Student: The target is a DUF4826 family protein from Alphaproteobacteria: MDEDEQKFELWCDHQRQGVVDYLGRQRLAHGEVGEWPAWDVYPHAALWAVESLKRPGFVGWWAISGDDVPNDYVTCGPQRHPREALRDIGNRWLAAAVALLDGRQPEGFTLALPDALPQADLAPLLSLRGGMLLSMADDDDMWREEP

The starting binder is an antibody Fv: VH: EVQLQQSGPELVKPGASVKMSCKASGYSSTFSAMHWVKQKPGQGLEWIGYIYLDSGYTKYNEKFKGKATLTSDKSSSTAYMELSSLTSEDSAVYYCARYDVDNYWGQGTLVTVSA VL: DIVMTQSPATLSVTPGDRVSLSCRASQSVDLFLHWYRQKSHESPRLLIKYAKIPESGIPSRFSGSGSGSDFTLSINSVEPEDVGVYYCQNIYKLPFTFGSGTKLEIK

This is the structural model for those sequences.
Amino acid sequence: MDEDEQKFELWCDHQRQGVVDYLGRQRLAHGEVGEWPAWDVYPHAALWAVESLKRPGFVGWWAISGDDVPNDYVTCGPQRHPREALRDIGNRWLAAAVALLDGRQPEGFTLALPDALPQADLAPLLSLRGGMLLSMADDDDMWREEP
Amino acid sequence: EVQLQQSGPELVKPGASVKMSCKASGYSSTFSAMHWVKQKPGQGLEWIGYIYLDSGYTKYNEKFKGKATLTSDKSSSTAYMELSSLTSEDSAVYYCARYDVDNYWGQGTLVTVSA
Amino acid sequence: DIVMTQSPATLSVTPGDRVSLSCRASQSVDLFLHWYRQKSHESPRLLIKYAKIPESGIPSRFSGSGSGSDFTLSINSVEPEDVGVYYCQNIYKLPFTFGSGTKLEIK
Repeated sequence: MDEDEQKFELWCDHQRQGVVDYLGRQRLAHGEVGEWPAWDVYPHAALWAVESLKRPGFVGWWAISGDDVPNDYVTCGPQRHPREALRDIGNRWLAAAVALLDGRQPEGFTLALPDALPQADLAPLLSLRGGMLLSMADDDDMWREEP
Repeated sequence: EVQLQQSGPELVKPGASVKMSCKASGYSSTFSAMHWVKQKPGQGLEWIGYIYLDSGYTKYNEKFKGKATLTSDKSSSTAYMELSSLTSEDSAVYYCARYDVDNYWGQGTLVTVSA
Repeated sequence: DIVMTQSPATLSVTPGDRVSLSCRASQSVDLFLHWYRQKSHESPRLLIKYAKIPESGIPSRFSGSGSGSDFTLSINSVEPEDVGVYYCQNIYKLPFTFGSGTKLEIK
């Protein structure tokens, strides 16, 4: 097995378990988390389809994980696509960054950090990470389907 | 503490190419990108683009597509920028910068394009 | 592209003066704006991040205000070491454009 491919697969296994644990701490009632990410930019970030219990076989939420990003999730939007989820998460993180910079508590607080982070670093992290997610969602080459 | 060390000044002829480097020390393998900025003598700052060292993912200011090429070597924590088809308009100081919870700038690489 | 317009282009002051430097974005950047000072023959140095937060080690005489599209960098008592060019930068959307700069001079 290719050493790089083995590293990626191990990373995915660890990230998936982290998503399951995170969603459990959020007390989200959900079905299966996808075996593989629906989207990734290894090792920075990955998006995971999360099955709805109300509609088995359908994506109810999208969860994000990665080495340098906080865990979060959003309700699956009408397009049912990871590109849409990336925009939703990115926008939420930018809004949270603005709230924190204004000395306010962010609304809809589902975000969880992988490790202890100084409070002063949270808004910069959310700004930079949210901006990167949005720029990737807007990168047509990243989402272009192969013929 | 992160430090960004850039390669030394370059004197090059019109039409040639030049490749410069920016080495990060103390740099963690984080989401942070390495940014590149141009400053012509006595003029303002222009953002060129960024690269993520670990993935090689890049974005460019459209103005610099075809002029600048960003690459990286994650094993040495080094980012590279190559400028092609040099003209006198490319004579400038080129900075690398890290934008994350902290903001760090290299000392700059002077490129002089002279016949 | 978001255009960052700085004014005035040049500001001549006496040490101890209170000064204000303006930066206007062509569309909202919310709070995602940085301020830099560049001394002669040096790299830019971040002064104020996210419109209003001083970077570590920056003297308390520097402050930032504004949001959306209108931003101000204030120096409440200019010192001779503050000579240089001040830039604002959009960090909201690509490309991360800079303003044209305000040159601060001592009379």

How does it sit?

Tutor: It lies across a largely helical surface. Light F32 rests on target L94, A97, V98 and S127, and light Y50 on target L101, P124 and S127. Heavy Y52 covers target H44 and M132, heavy S55 hydrogen-bonds to H44, and heavy D100 forms a salt bridge with target R129.

Numbering is sequential along each chain. Binder residues are marked heavy or light, and all others are the target's. Every structure and binding effect here is computed, not measured, and may be mistaken.

Student: What's the predicted outcome of heavy S55T?

Tutor: A large reduction. The serine's hydrogen bond to H44 gives way to a model with no reliable placement of the binder. Threonine keeps the hydroxyl, so its extra methyl may crowd the loop or turn it awkwardly. The starting design remains the baseline.

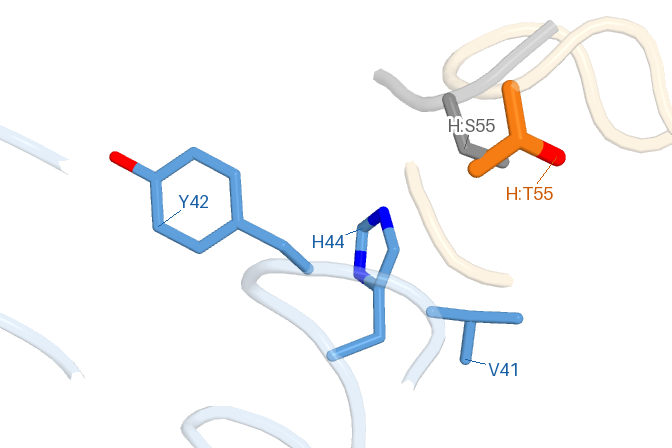
Heavy S55T near target V41, Y42 and H44, with the old side chain gray, the new one orange and target residues blue. Each close-up shows one of several predicted models, with close polar atoms joined by dashes; a bond that most other predictions lack is treated as absent in the text.

Student: Would heavy S29F be expected to raise or lower binding?

Tutor: Lower it, most likely. Neither serine nor phenylalanine keeps a steady contact with the target here, so the contacts don't explain the decline. The mutation is dropped.

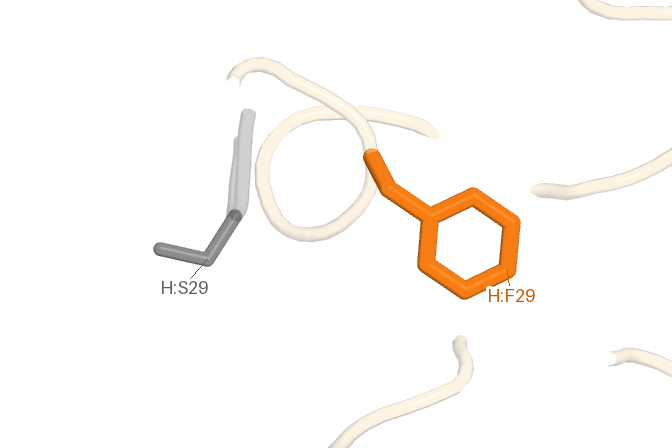
Heavy S29F, with the old binder overlaid on the new pose and no target residue close enough to draw.

Student: Describe how heavy Y99F binds compared with the baseline.

Tutor: It is predicted to bind more tightly. Either ring only grazes L128, but heavy V101 gains contact with L125, while light Y50 loses S127. Removing the hydroxyl may help the heavy CDR3 loop settle against these leucines. This becomes the baseline.

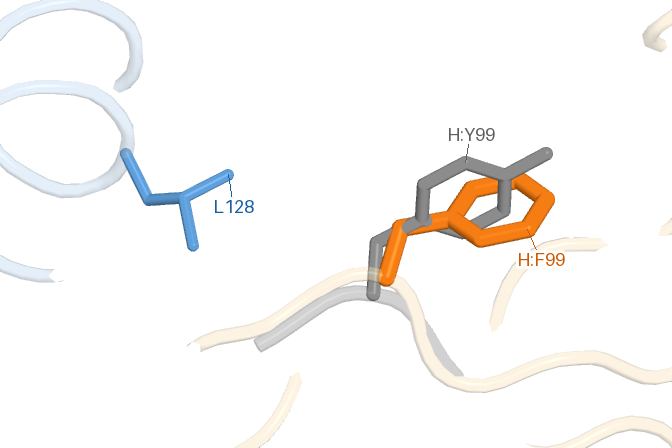
Heavy Y99F beside target L128.

Student: Would you expect heavy Y52S, heavy V101F and light L31F together to loosen the hold?

Tutor: Yes, the predicted hold loosens sharply, and no dependable pose emerges. Heavy Y52 covers H44, M132 and M136, a span serine cannot fill. The phenylalanines add bulk where heavy V101 meets D121, P124 and L125 and where light L31 meets target L101. Lost packing or crowding could be responsible, and none of the three is kept.

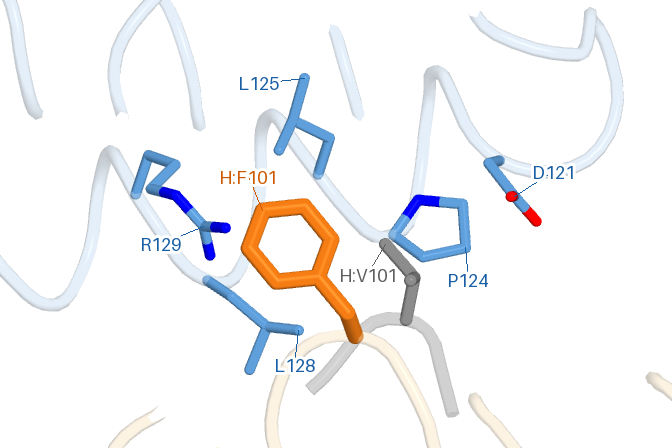
Heavy V101F, overlaid on the earlier pose, near target D121, P124, L125, L128 and R129.

Student: Does light I53V improve binding over the baseline?

Tutor: No, predicted binding is on a par. Both side chains just brush target L101, so the missing carbon probably contributes little. The baseline stands.

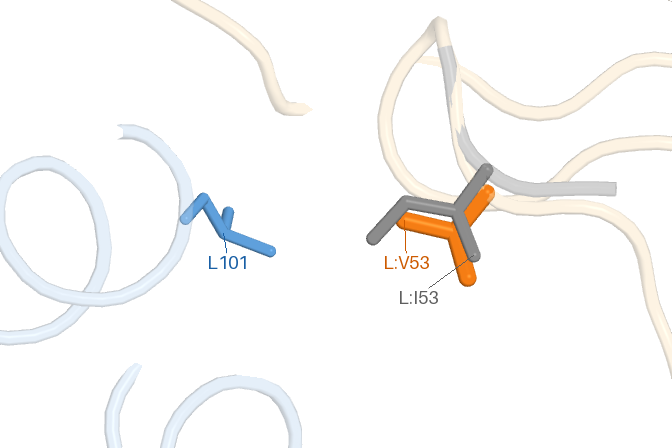
Light I53V beside target L101.

Student: What does the model give for heavy S28T?

Tutor: No meaningful shift. Neither residue has a lasting target contact, and heavy Y52 slips off M136 at no evident cost. The serine stays.

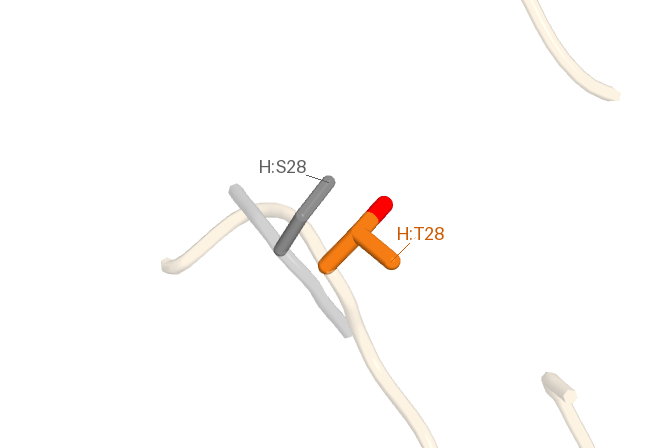
Heavy S28T, with no target residue near enough to show.

Student: Would heavy S29F, A33T and Y52F together raise or lower predicted binding?

Tutor: Raise it, most likely. The binder shifts, and heavy F52 keeps H44 and M132 while trading M136 for D68 and R129. Heavy T33 lightly touches L128, R129 and M132, where alanine had no steady contact. Heavy F31 gains P114 and a backbone hydrogen bond to R129, though heavy S55 loses its bond to H44.

Heavy F29 still has no stable partner. Since it was unfavorable alone, its effect may depend on its neighbors, but no single mutation can take the credit. All three enter the baseline.

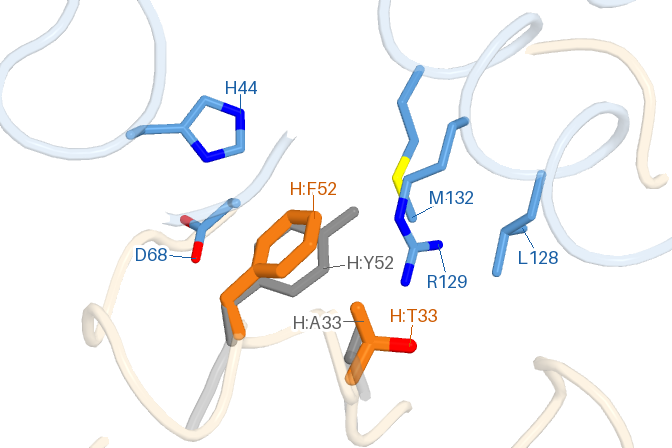
Heavy Y52F and A33T near target H44, D68, L128, R129 and M132, with the old binder overlaid on the new pose.

Student: How does a candidate with heavy S28T, T58A and V101L compare?

Tutor: It is expected to bind much as the baseline does. Heavy positions 28 and 58 stay clear of the target, and the leucine meets D121 as valine did. Heavy F29 picks up L125 and heavy T30 hydrogen-bonds to D115, while light Y92 loses L134. These changes may offset each other, and the baseline is unchanged.

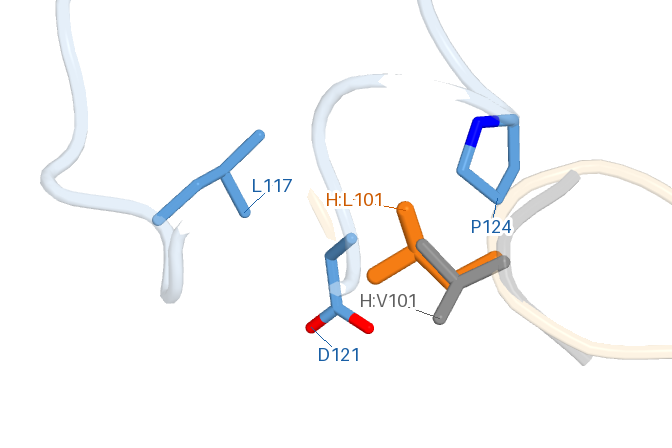
Heavy V101L near target L117, D121 and P124.

Student: Would heavy S55Y with light F32G and light I53V loosen the hold?

Tutor: Yes, greatly, by the prediction. Heavy S55, which now hydrogen-bonds to D68, becomes a ring lying on V41 and Y42. Glycine at light 32 gives up the packing on target L94, A97, V98 and S127, and light V53 only skims target L101. The binder moves, and heavy F31 loses P114 and its bond to R129. Light I53V was neutral alone, so the other two are likelier causes. The set is discarded.

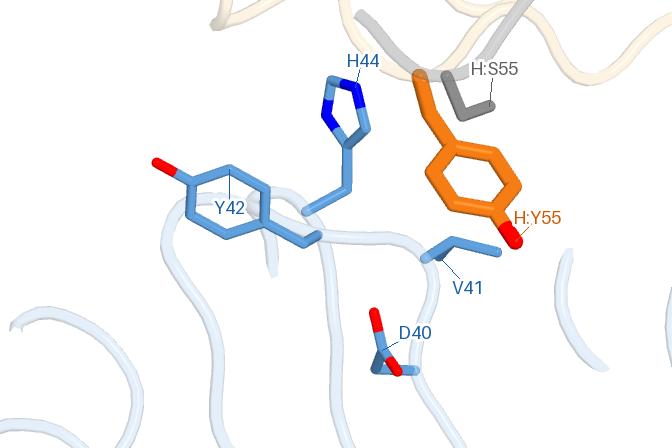
Heavy S55Y near target D40, V41, Y42 and H44, with the old binder overlaid on the new pose.

Student: Is binding improved by heavy D100I with light Y92S and light L94T?

Tutor: No, predicted binding declines. The isoleucine packs against P124 and L128 but cannot pair with R129's positive charge. Light S92 gives up target L94 and L134 for a faint touch on G131, and light T94 loses the backbone hydrogen bond to S135. Several heavy residues gain contact with L128, apparently too little to compensate. The baseline holds.

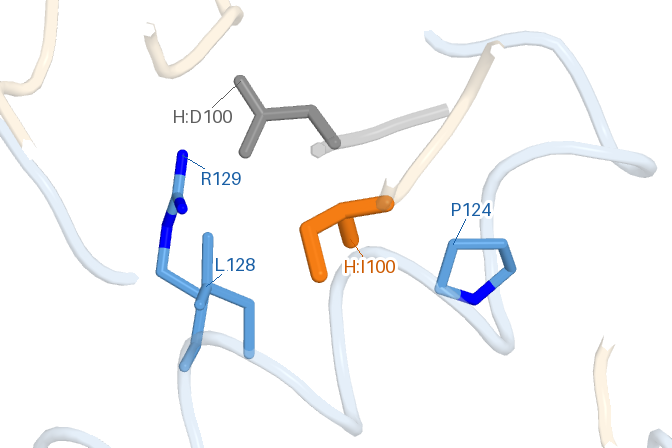
Heavy D100I near target P124, L128 and R129.

Student: What's the expected outcome of heavy M34I, D54N and V101L?

Tutor: An improvement. Heavy positions 34 and 54 have no steady contact before or after, while position 101 moves from charged D121 to L117, a more natural partner for leucine. Heavy F29 now lies against D115 and L125, and heavy T30 gains a backbone hydrogen bond to D115. Heavy V101L also appeared in a neutral candidate, so the other two may help indirectly, perhaps by shaping the loops. This is the new baseline.

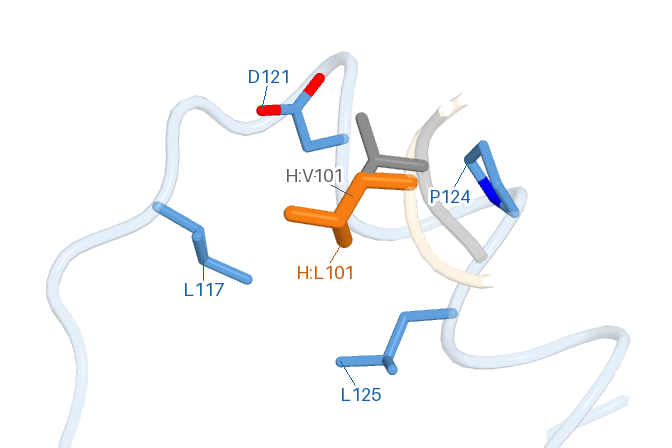
Heavy V101L near target L117, D121, P124 and L125.

Student: Should heavy F52T, heavy D100Q and light L94T raise or lower binding?

Tutor: Lower it, most likely, and by a lot. The model finds no convincing pose. Heavy F52 spans H44, D68, R129 and M132, too broad a patch for threonine. Glutamine lacks the charge for the R129 salt bridge, and light L94T alters a residue that holds S135. The separate costs are unknown, and none is carried forward.

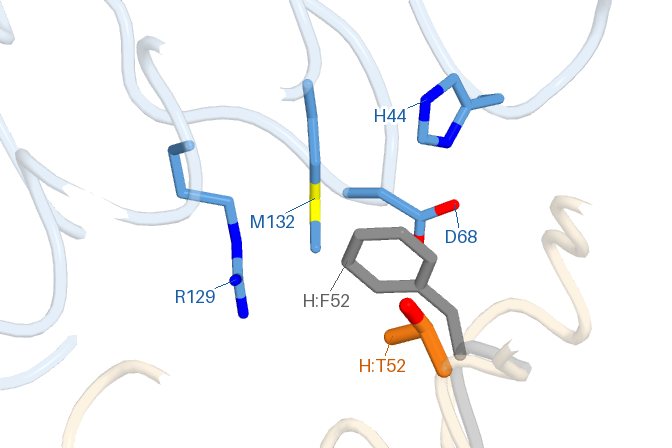
Heavy F52T, overlaid on the earlier pose, near target H44, D68, R129 and M132.

Student: Describe how light Y50F binds relative to the baseline.

Tutor: It is predicted to bind about equally. The ring keeps target L101 and S127 and adds P124, which suggests the hydroxyl is dispensable. The baseline keeps its tyrosine.

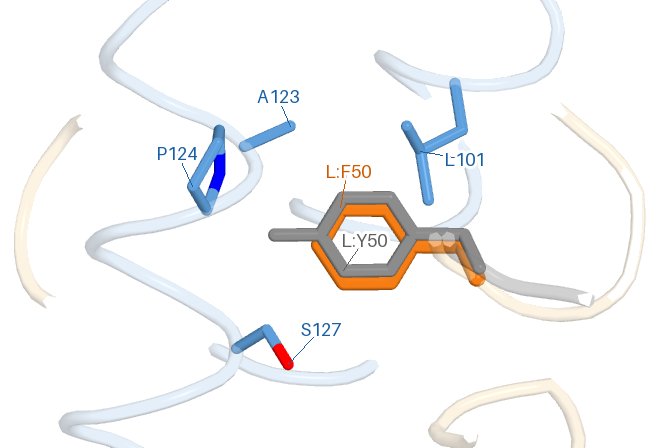
Light Y50F near target L101, A123, P124 and S127.

Student: Would you expect heavy F29S, T33A and L101V to loosen the hold?

Tutor: Yes, the modelled hold is far looser. Heavy F29 lies on D115, L117 and L125, and serine keeps none of them. Alanine loses a light touch on R129, and valine retreats from L117 to D121. Heavy T30 also loses P114 and its backbone bond to D115. The larger side chains seem to support this patch jointly, and all three stay in the baseline.

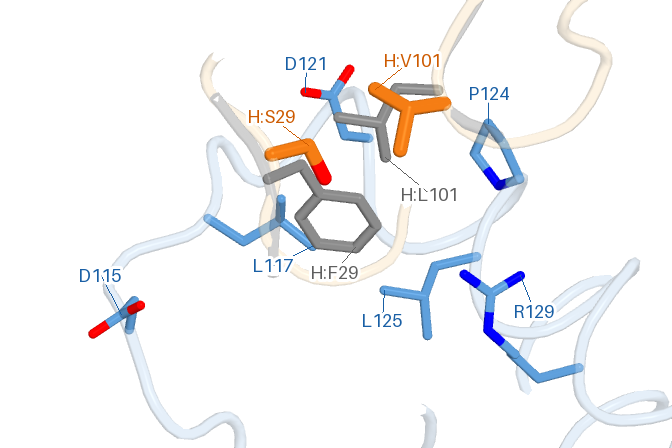
Heavy L101V and F29S near target D115, L117, D121, P124, L125 and R129.

Student: Does heavy T30P with heavy F52L and light Y50I improve binding?

Tutor: No, predicted binding falls steeply. Proline has neither the hydroxyl nor the backbone NH of heavy T30, and both hydrogen bonds to D115 vanish. Heavy L52 keeps H44 and M132 but loses D68 and R129, while light I50 keeps target L101 and swaps S127 for A123 and P124. The binder shifts, and heavy F29 leaves its patch. Losing the loop around D115 plausibly matters, though these mutations aren't separated. The candidate is set aside.

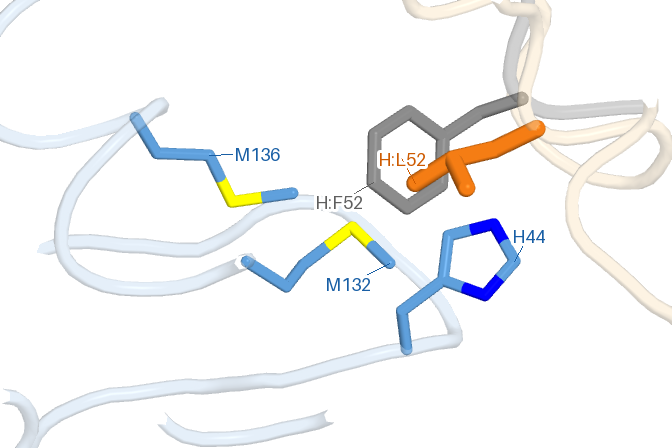
Heavy F52L near target H44, M132 and M136, with the old binder overlaid on the new pose.

Student: Which design is best overall?

Tutor: The one carrying heavy S29F, A33T, M34I, Y52F, D54N, Y99F and V101L, with the light chain unchanged. It is predicted to bind far better than the start, with a confidently modelled interface.

Its sequence is: VH: EVQLQQSGPELVKPGASVKMSCKASGYSFTFSTIHWVKQKPGQGLEWIGYIFLNSGYTKYNEKFKGKATLTSDKSSSTAYMELSSLTSEDSAVYYCARFDLDNYWGQGTLVTVSA VL: DIVMTQSPATLSVTPGDRVSLSCRASQSVDLFLHWYRQKSHESPRLLIKYAKIPESGIPSRFSGSGSGSDFTLSINSVEPEDVGVYYCQNIYKLPFTFGSGTKLEIK

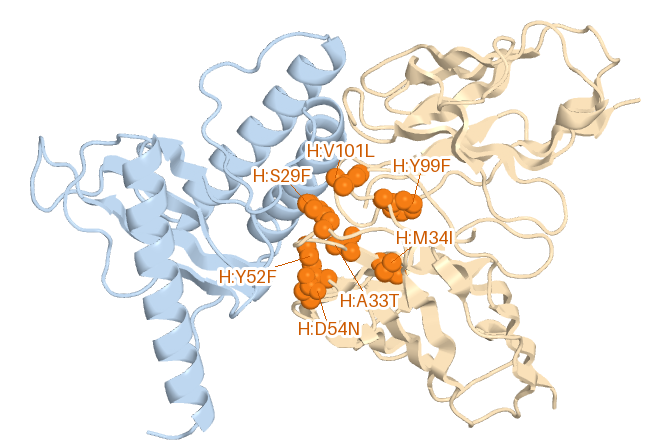
The whole final complex, with the target pale blue, the binder pale orange and side chains that differ from the start as orange spheres.

Student: What does this target want from a binder?

Tutor: The predictions favor large hydrophobic side chains held in place by a few polar links. Heavy F29 and heavy L101 work around L117, though only alongside the accompanying mutations. Heavy F31 covers D67 to P70, L113 and P114, and heavy F52 spans H44, D68, R129 and M132. Phenylalanine is preferred to tyrosine at heavy 99. Light F32 and light Y92 cover the helix around target L94, and either tyrosine or phenylalanine serves at light 50.

For polar links, they favor heavy T30 with D115, heavy S55 with D68, heavy D100 with R129, and the backbone of light L94 with S135. Heavy K59 and light K93 add salt bridges to D139 and D138, though neither was varied.

They argue against enlarging heavy S55. On evidence from combined mutations only, they also disfavor shrinking the contacting aromatics, removing heavy D100's charge and putting proline at heavy 30.